# Point mutations in a minibinder against chorismate mutase

Chorismate mutase converts chorismate to prephenate in the biosynthesis of phenylalanine and tyrosine. The design examined here is a minibinder of 65 residues.

Target sequence: MAVRAVRGAVQLERDDAGHMRDQVGELLTVVLERNGLTADDLISIWFTATPDLHSDFPAAAARDLGIVDVPLICAQELDIAGAMPRVVRLLAHVETDLPKSAVAHVYLGAAAALRKDIAQ

Starting binder sequence: GRPASAELKVTERPDYAALYLFLNYEDKNGRKRTLIKYKKVPKSELEKYKQLMRQIAEEFIAQFQ

Computed backbone of the complex, before any changes:
Amino acid sequence: MAVRAVRGAVQLERDDAGHMRDQVGELLTVVLERNGLTADDLISIWFTATPDLHSDFPAAAARDLGIVDVPLICAQELDIAGAMPRVVRLLAHVETDLPKSAVAHVYLGAAAALRKDIAQ
Amino acid sequence: GRPASAELKVTERPDYAALYLFLNYEDKNGRKRTLIKYKKVPKSELEKYKQLMRQIAEEFIAQFQ
């Protein structure tokens, strides 16, 4: 068993609390599914949101999934000219038997363009 | 058998419904585990997918009988 980091991202269609919670909830669920994880494998989750998102904390989605005993933090993403708007990113640390090369990072929809950073 | 349970959470939005299925169990080492399944469906298909999720839950729990 080892500690691994898993990255994820999703672009929101709009700055709306319900929409954010649903999209980030889906992102978290897919991260777990694609890595063969259950919720209890989560150690911590760090969220960032681009500066154009104001409606809620992305971590609210974790509460929707019943993830209550996992440390969570939300931060604003770097405000870089030309960067993709309305993006929530996450970095999760997990307990797993997966080797580093087998970890599946998850980029939903338009956020797939951000995958180049990991050379997937 | 080992304990297992399931919960279905449905959140309706103006143009779709979000379904979360939580599948709780104890693994062979006695540790509590939760699998989470998610589906976003058109509201016109909500009852169909609720029934499907209940069937998945029943089949899951049956593995622990």

The site on the target comprises a helical face running from Gly18 to Glu33, the adjoining segment from Leu37 to Asp41, and the end of another helix around Asp64 and Leu65. It is rich in acidic residues, with Leu65 offering a nonpolar surface among them. The binder meets it with three strands: the first carries Lys9 and Arg13, the second Tyr16, Tyr20, Phe22 and Tyr25, and the third Arg33 to Ile36 and Tyr38.

All structures and effects on binding are computed, so they are plausible estimates rather than measurements.

## R31F

When R31F is modeled, the stability of the complex is essentially unaffected. Binder Arg31, on the third strand, has no persistent contact with the target in the starting design, and neither does the phenylalanine. An aromatic ring presumably adds little without a surface to lie against, and Arg31 is kept.

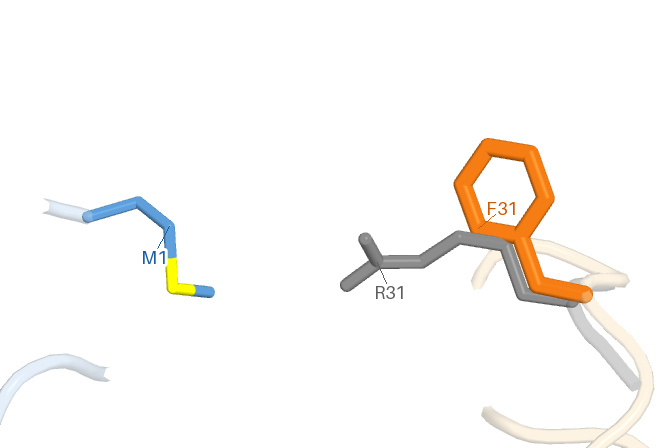
R31F is shown with the old side chain in gray, the new one in orange and target Met1 in blue. Each close-up shows one of several predicted models, with close polar atoms joined by dashes; the text goes by what most predictions agree on, which may be fewer bonds.

## F22E

Next to the starting design, the F22E variant is predicted to bind far worse. Binder Phe22, on the second strand, rests against target Leu65, as do binder Tyr20 and Ile36. With glutamate there, the binder can no longer be placed reliably on the target. The likely cause is that a charge enters a hydrophobic cluster, facing a surface that is already negative. Phe22 stays.

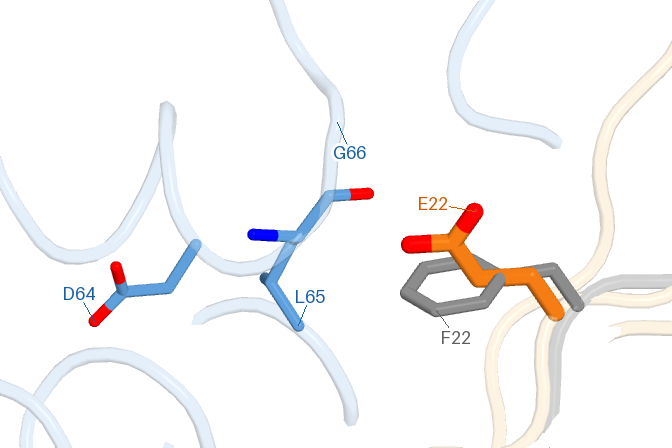
F22E is shown with target Asp64, Leu65 and Gly66.

## Y38F

For this binder, Y38F is predicted to help binding. Binder Tyr38, on the third strand, lies against Glu26 and Thr29 of the target helix; phenylalanine keeps both contacts and also reaches target Asp22. The mutation removes only a hydroxyl, which may let the ring settle against the helix without the cost of stripping water from a polar group. This variant becomes the best design so far.

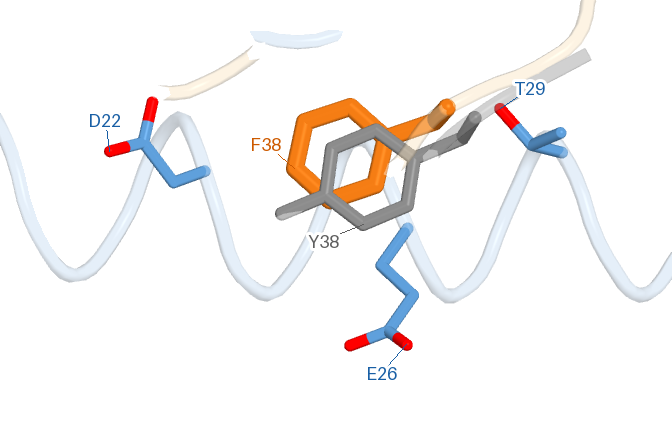
Y38F is shown with target Asp22, Glu26 and Thr29.

## R13L

Modeling R13L on the Y38F background strongly destabilizes the complex. Binder Arg13, on the first strand, touches target Gly18 and forms a salt bridge with target Asp22, although it also lies near the like charge of target Arg21. Leucine contacts Asp22 but cannot pair with its charge. Neighboring contacts shift too: binder Tyr16 and Phe38 stop packing against Asp22, while Tyr16 gains a hydrogen bond to target Gln23. The salt bridge appears to be worth much more than relief from the nearby repulsion, and Arg13 is retained.

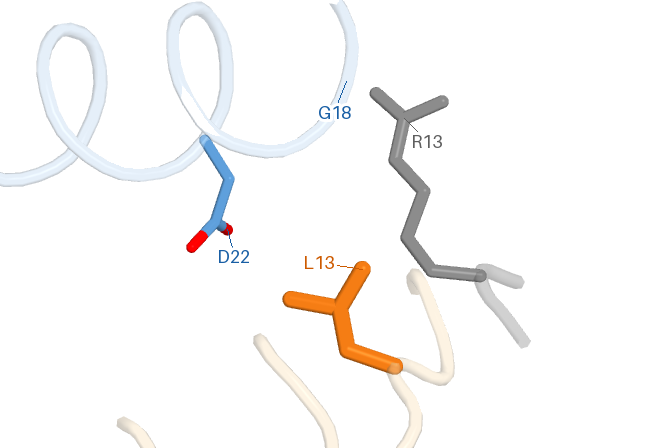
R13L is shown with target Gly18 and Asp22.

## K32N

Compared with the best design so far, the K32N variant is expected to bind about equally well. Lysine and asparagine at this third-strand position both only graze target Asp40, which suggests that the positive charge is too loosely engaged to matter. The mutation is not carried forward.

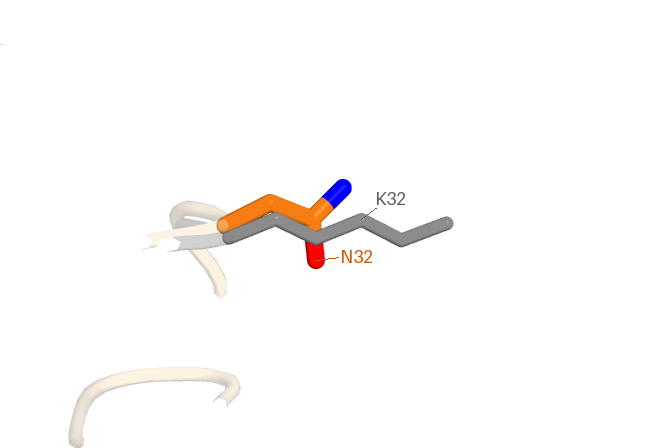
K32N is shown with no target residue near enough to be drawn.

## F38W

F38W hinders binding in the prediction. Tryptophan touches the same target residues as binder Phe38, namely Asp22, Glu26 and Thr29, so the larger ring finds no new partner. Elsewhere, binder Asp15 loses a salt bridge with target Arg14, and binder Lys40 loses a hydrogen bond to target Gln23. The added bulk may disturb how the strands sit on the helix. Phe38 remains.

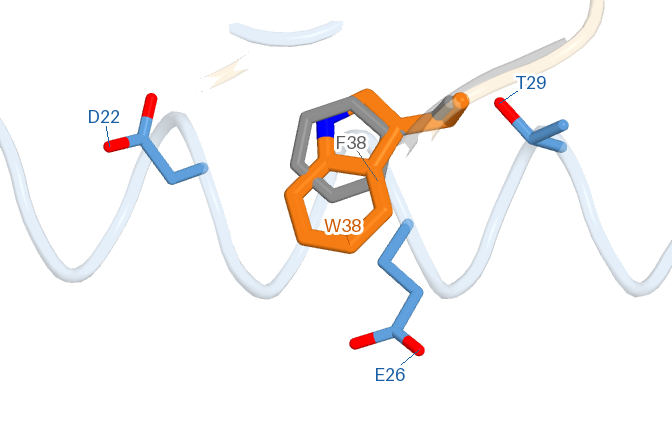
F38W is shown with target Asp22, Glu26 and Thr29.

## A18L

When A18L is modeled, the complex is about as stable as before. Binder Ala18, on the second strand, scarcely reaches target Asp22, whereas leucine packs against it. Binder Tyr20 and Ile36 also gain contacts with target Gly25 and Thr29, respectively. In exchange, binder Arg13 leaves target Gly18, binder Tyr16 stops packing against Asp22, and the salt bridge of binder Asp15 is lost. The gains and losses seem to cancel, and leucine is not adopted.

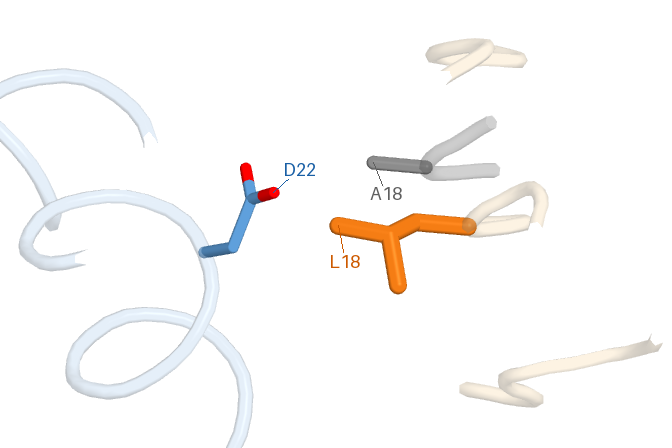
A18L is shown with target Asp22.

## K37L

Relative to the best design so far, the K37L variant has weaker predicted binding. Binder Lys37, on the third strand, makes only glancing contact with target Thr29 and Glu33. Leucine brushes Thr29 alone, and binder Tyr25 loses its contact with target Thr38. Such light contacts do not fully explain the result, although the lysine may supply a longer-range attraction to the acidic surface. Lys37 is kept.

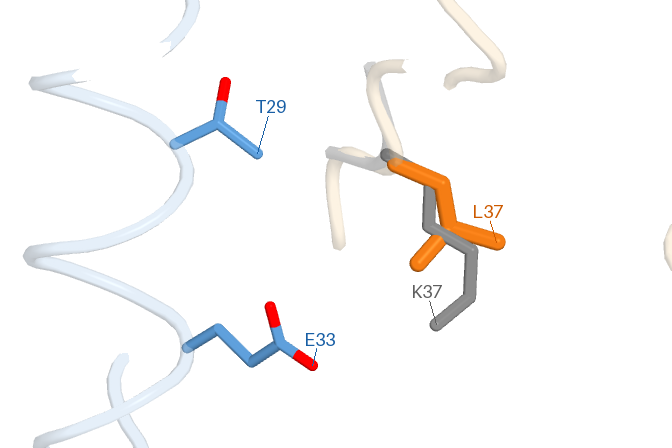
K37L is shown with target Thr29 and Glu33.

## Y16F

In this design, Y16F is computed to hinder binding. Binder Tyr16, on the second strand, both packs against target Asp22 and forms a hydrogen bond with it. Phenylalanine preserves the packing but lacks the hydroxyl needed for the bond. Binder Arg13 gains packing against Asp22, while binder Phe38 loses it and binder Asp15 loses its salt bridge. Unlike the hydroxyl removed at position 38, this one has a hydrogen-bonding partner, which probably explains why the same substitution has the opposite effect. Tyr16 stays.

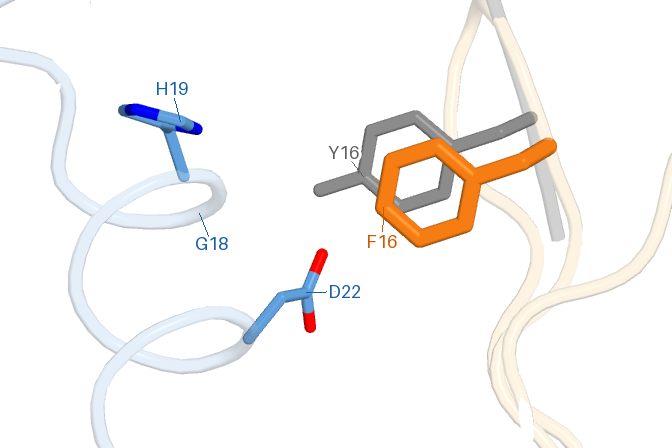
Y16F is shown with target Gly18, His19 and Asp22.

## R31K

The modeled complex is essentially unaffected by R31K. In the best design so far, binder Arg31 is just within reach of target Asp40 and Glu95. Lysine keeps the charge and lies more closely against Asp40, but forms no salt bridge. Together with R31F, this step suggests a tolerant position at the rim of the interface, and the arginine is left in place.

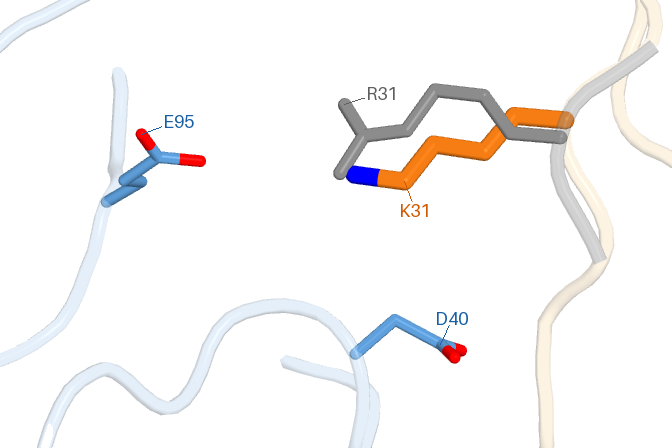
R31K is shown with target Asp40 and Glu95.

## F38A

Next to the best design so far, the F38A variant is predicted to bind worse. Binder Phe38 spans target Asp22, Glu26 and Thr29, on successive turns of the helix, while alanine reaches only Thr29. A methyl group apparently covers too little of this surface, and phenylalanine is retained.

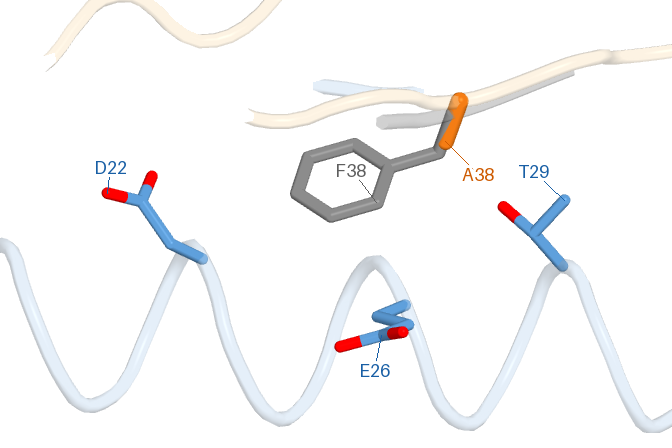
F38A is shown with target Asp22, Glu26 and Thr29.

## T11I

For this binder, T11I improves the computed binding. Binder Thr11, on the first strand, has no lasting contact with the target, but isoleucine packs against target Asp64, the salt-bridge partner of binder Lys9. Isoleucine keeps the β-branched shape that suits a strand and extends further with nonpolar surface. This seems to outweigh the loss of the binder Asp15 salt bridge and of the contact between binder Phe38 and target Asp22. The best design so far is now T11I/Y38F.

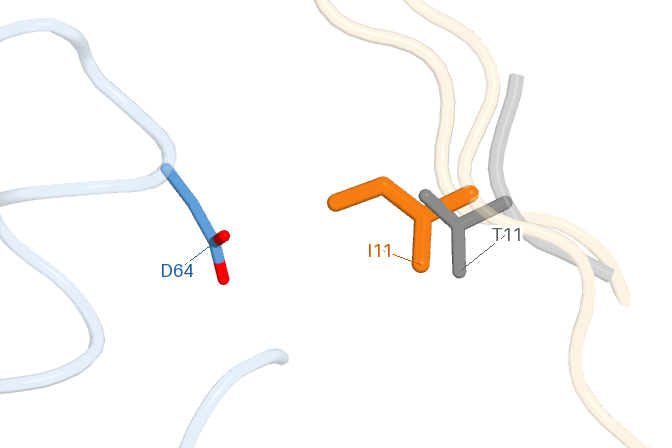
T11I is shown with target Asp64.

## A18V

When A18V is modeled on T11I/Y38F, the complex is stabilized. Valine packs against target Asp22, which alanine only skims, and binder Phe38 gains a contact with target Gly25, although binder Lys40 loses its hydrogen bond to target Gln23.

Leucine also reaches Asp22 without a net benefit, so that contact alone is an insufficient explanation. The smaller, strand-favoring valine may fill the space without displacing binder Arg13 and Tyr16, though the comparison is imperfect because A18L was modeled without T11I. The best design so far becomes T11I/A18V/Y38F.

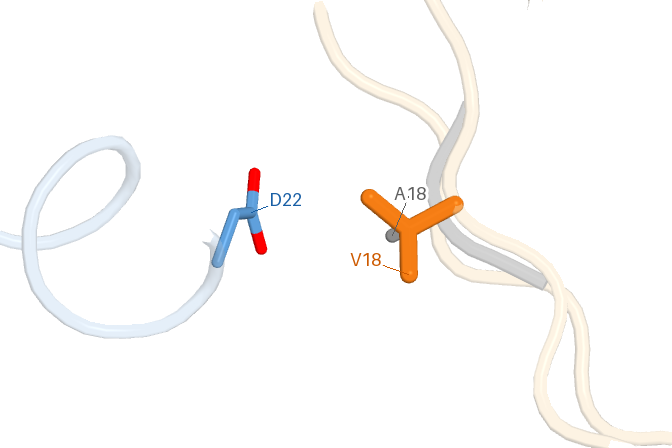
A18V is shown with target Asp22.

## Y16R

Compared with that design, the Y16R variant is expected to bind worse. The hydrogen bond and packing between binder Tyr16 and target Asp22 both disappear, and arginine finds no stable partner. The return of the bond between binder Lys40 and target Gln23 does not compensate. A positive charge near an acidic residue is apparently not enough without suitable geometry, and Tyr16 is kept.

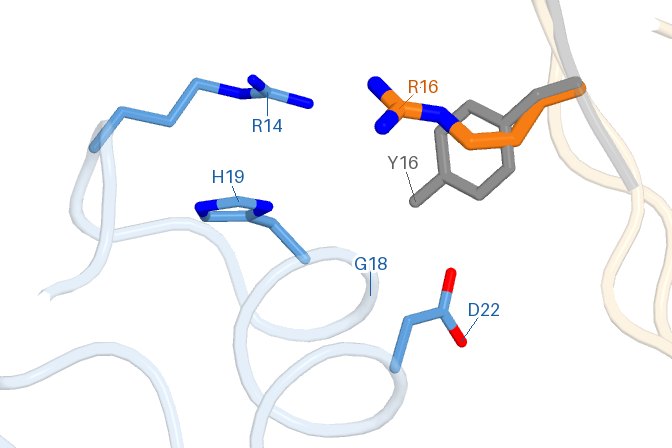
Y16R is shown with target Arg14, Gly18, His19 and Asp22.

## F38L

F38L is predicted to hinder binding. Binder Phe38 now covers target Gly25, Glu26 and Thr29, and leucine holds only the last two. A salt bridge appears between binder Arg31 and target Glu95 but does not offset the change. Glycine leaves the helix backbone exposed, and a flat ring probably fits there better than a branched chain. Phe38 remains.

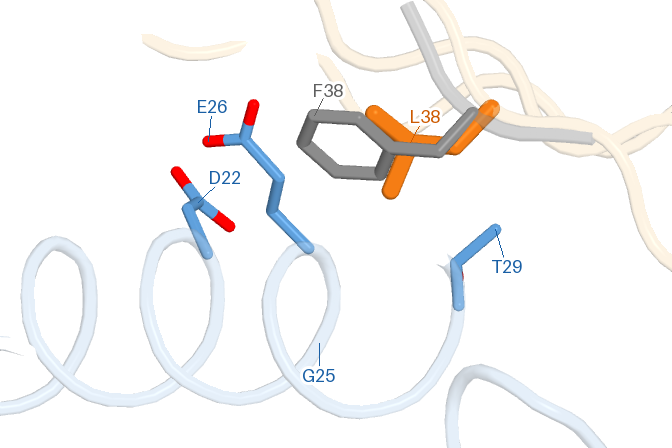
F38L is shown with target Asp22, Gly25, Glu26 and Thr29.

## R33K

Modeling R33K leaves the stability of the complex about the same. Like binder Arg33 on the third strand, lysine lies against target Thr38 and Asp40 and forms a salt bridge with target Asp41. Binder Arg31 again pairs with target Glu95, without evident benefit. Either long, positive side chain appears to serve, and the mutation is not adopted.

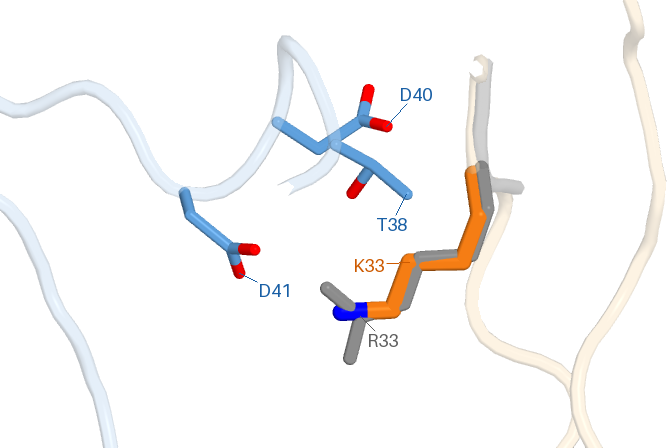
R33K is shown with target Thr38, Asp40 and Asp41.

## L35M

Next to the best design so far, the L35M variant is predicted to bind about equally well. Binder Leu35, on the third strand, rests on target Thr38, which methionine touches only lightly. Close packing here therefore seems to contribute little, at least between these two hydrophobic residues. Leu35 is kept.

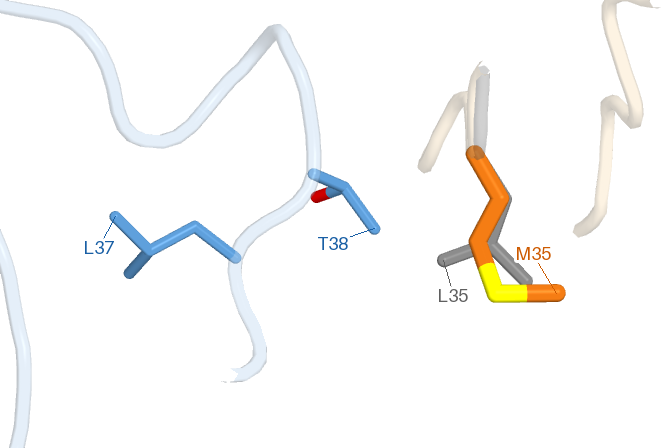
L35M is shown with target Leu37 and Thr38.

## The final design and the preferences of the site

The best design overall is T11I/A18V/Y38F. It is predicted to bind far better than the starting design, and its interface is modeled with confidence.

Final binder sequence: GRPASAELKVIERPDYAVLYLFLNYEDKNGRKRTLIKFKKVPKSELEKYKQLMRQIAEEFIAQFQ

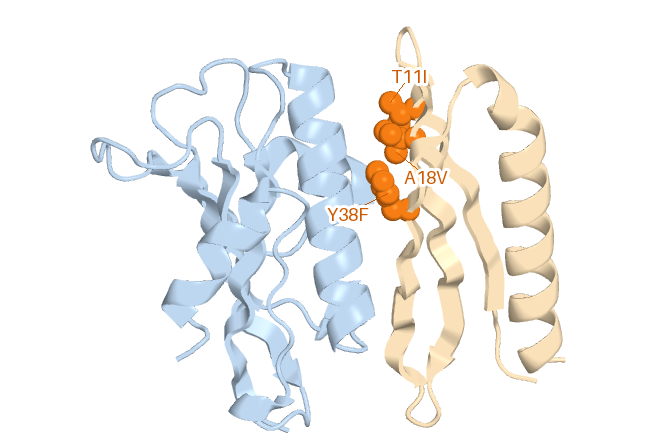
The final complex is shown with the target in pale blue, the binder in pale orange and the side chains of T11I/A18V/Y38F as orange spheres.

The predictions favor a binder that gives the target's acidic residues well-placed polar partners. Target Asp22 takes a salt bridge from binder Arg13 and a hydrogen bond from binder Tyr16, while target Asp41 accepts either arginine or lysine at binder position 33. Binder Lys9 pairs with target Asp64, and the backbone of binder Thr34 bonds to target Ala39 and Asp40, although no step tests these two positions.

Among these polar contacts, the predictions favor nonpolar side chains of matched size: binder Phe22 on target Leu65, Ile11 on target Asp64, a compact Val18 on target Asp22, and Phe38 across target Gly25, Glu26 and Thr29. Binder positions 31, 32 and 35 tolerate the substitutions tried but gain nothing from them. The changes to avoid, on this computed evidence, are a negative charge at binder position 22, leucine in place of Arg13 or Lys37, loss of the Tyr16 hydrogen bond, and a larger, smaller or more polar side chain in place of Phe38.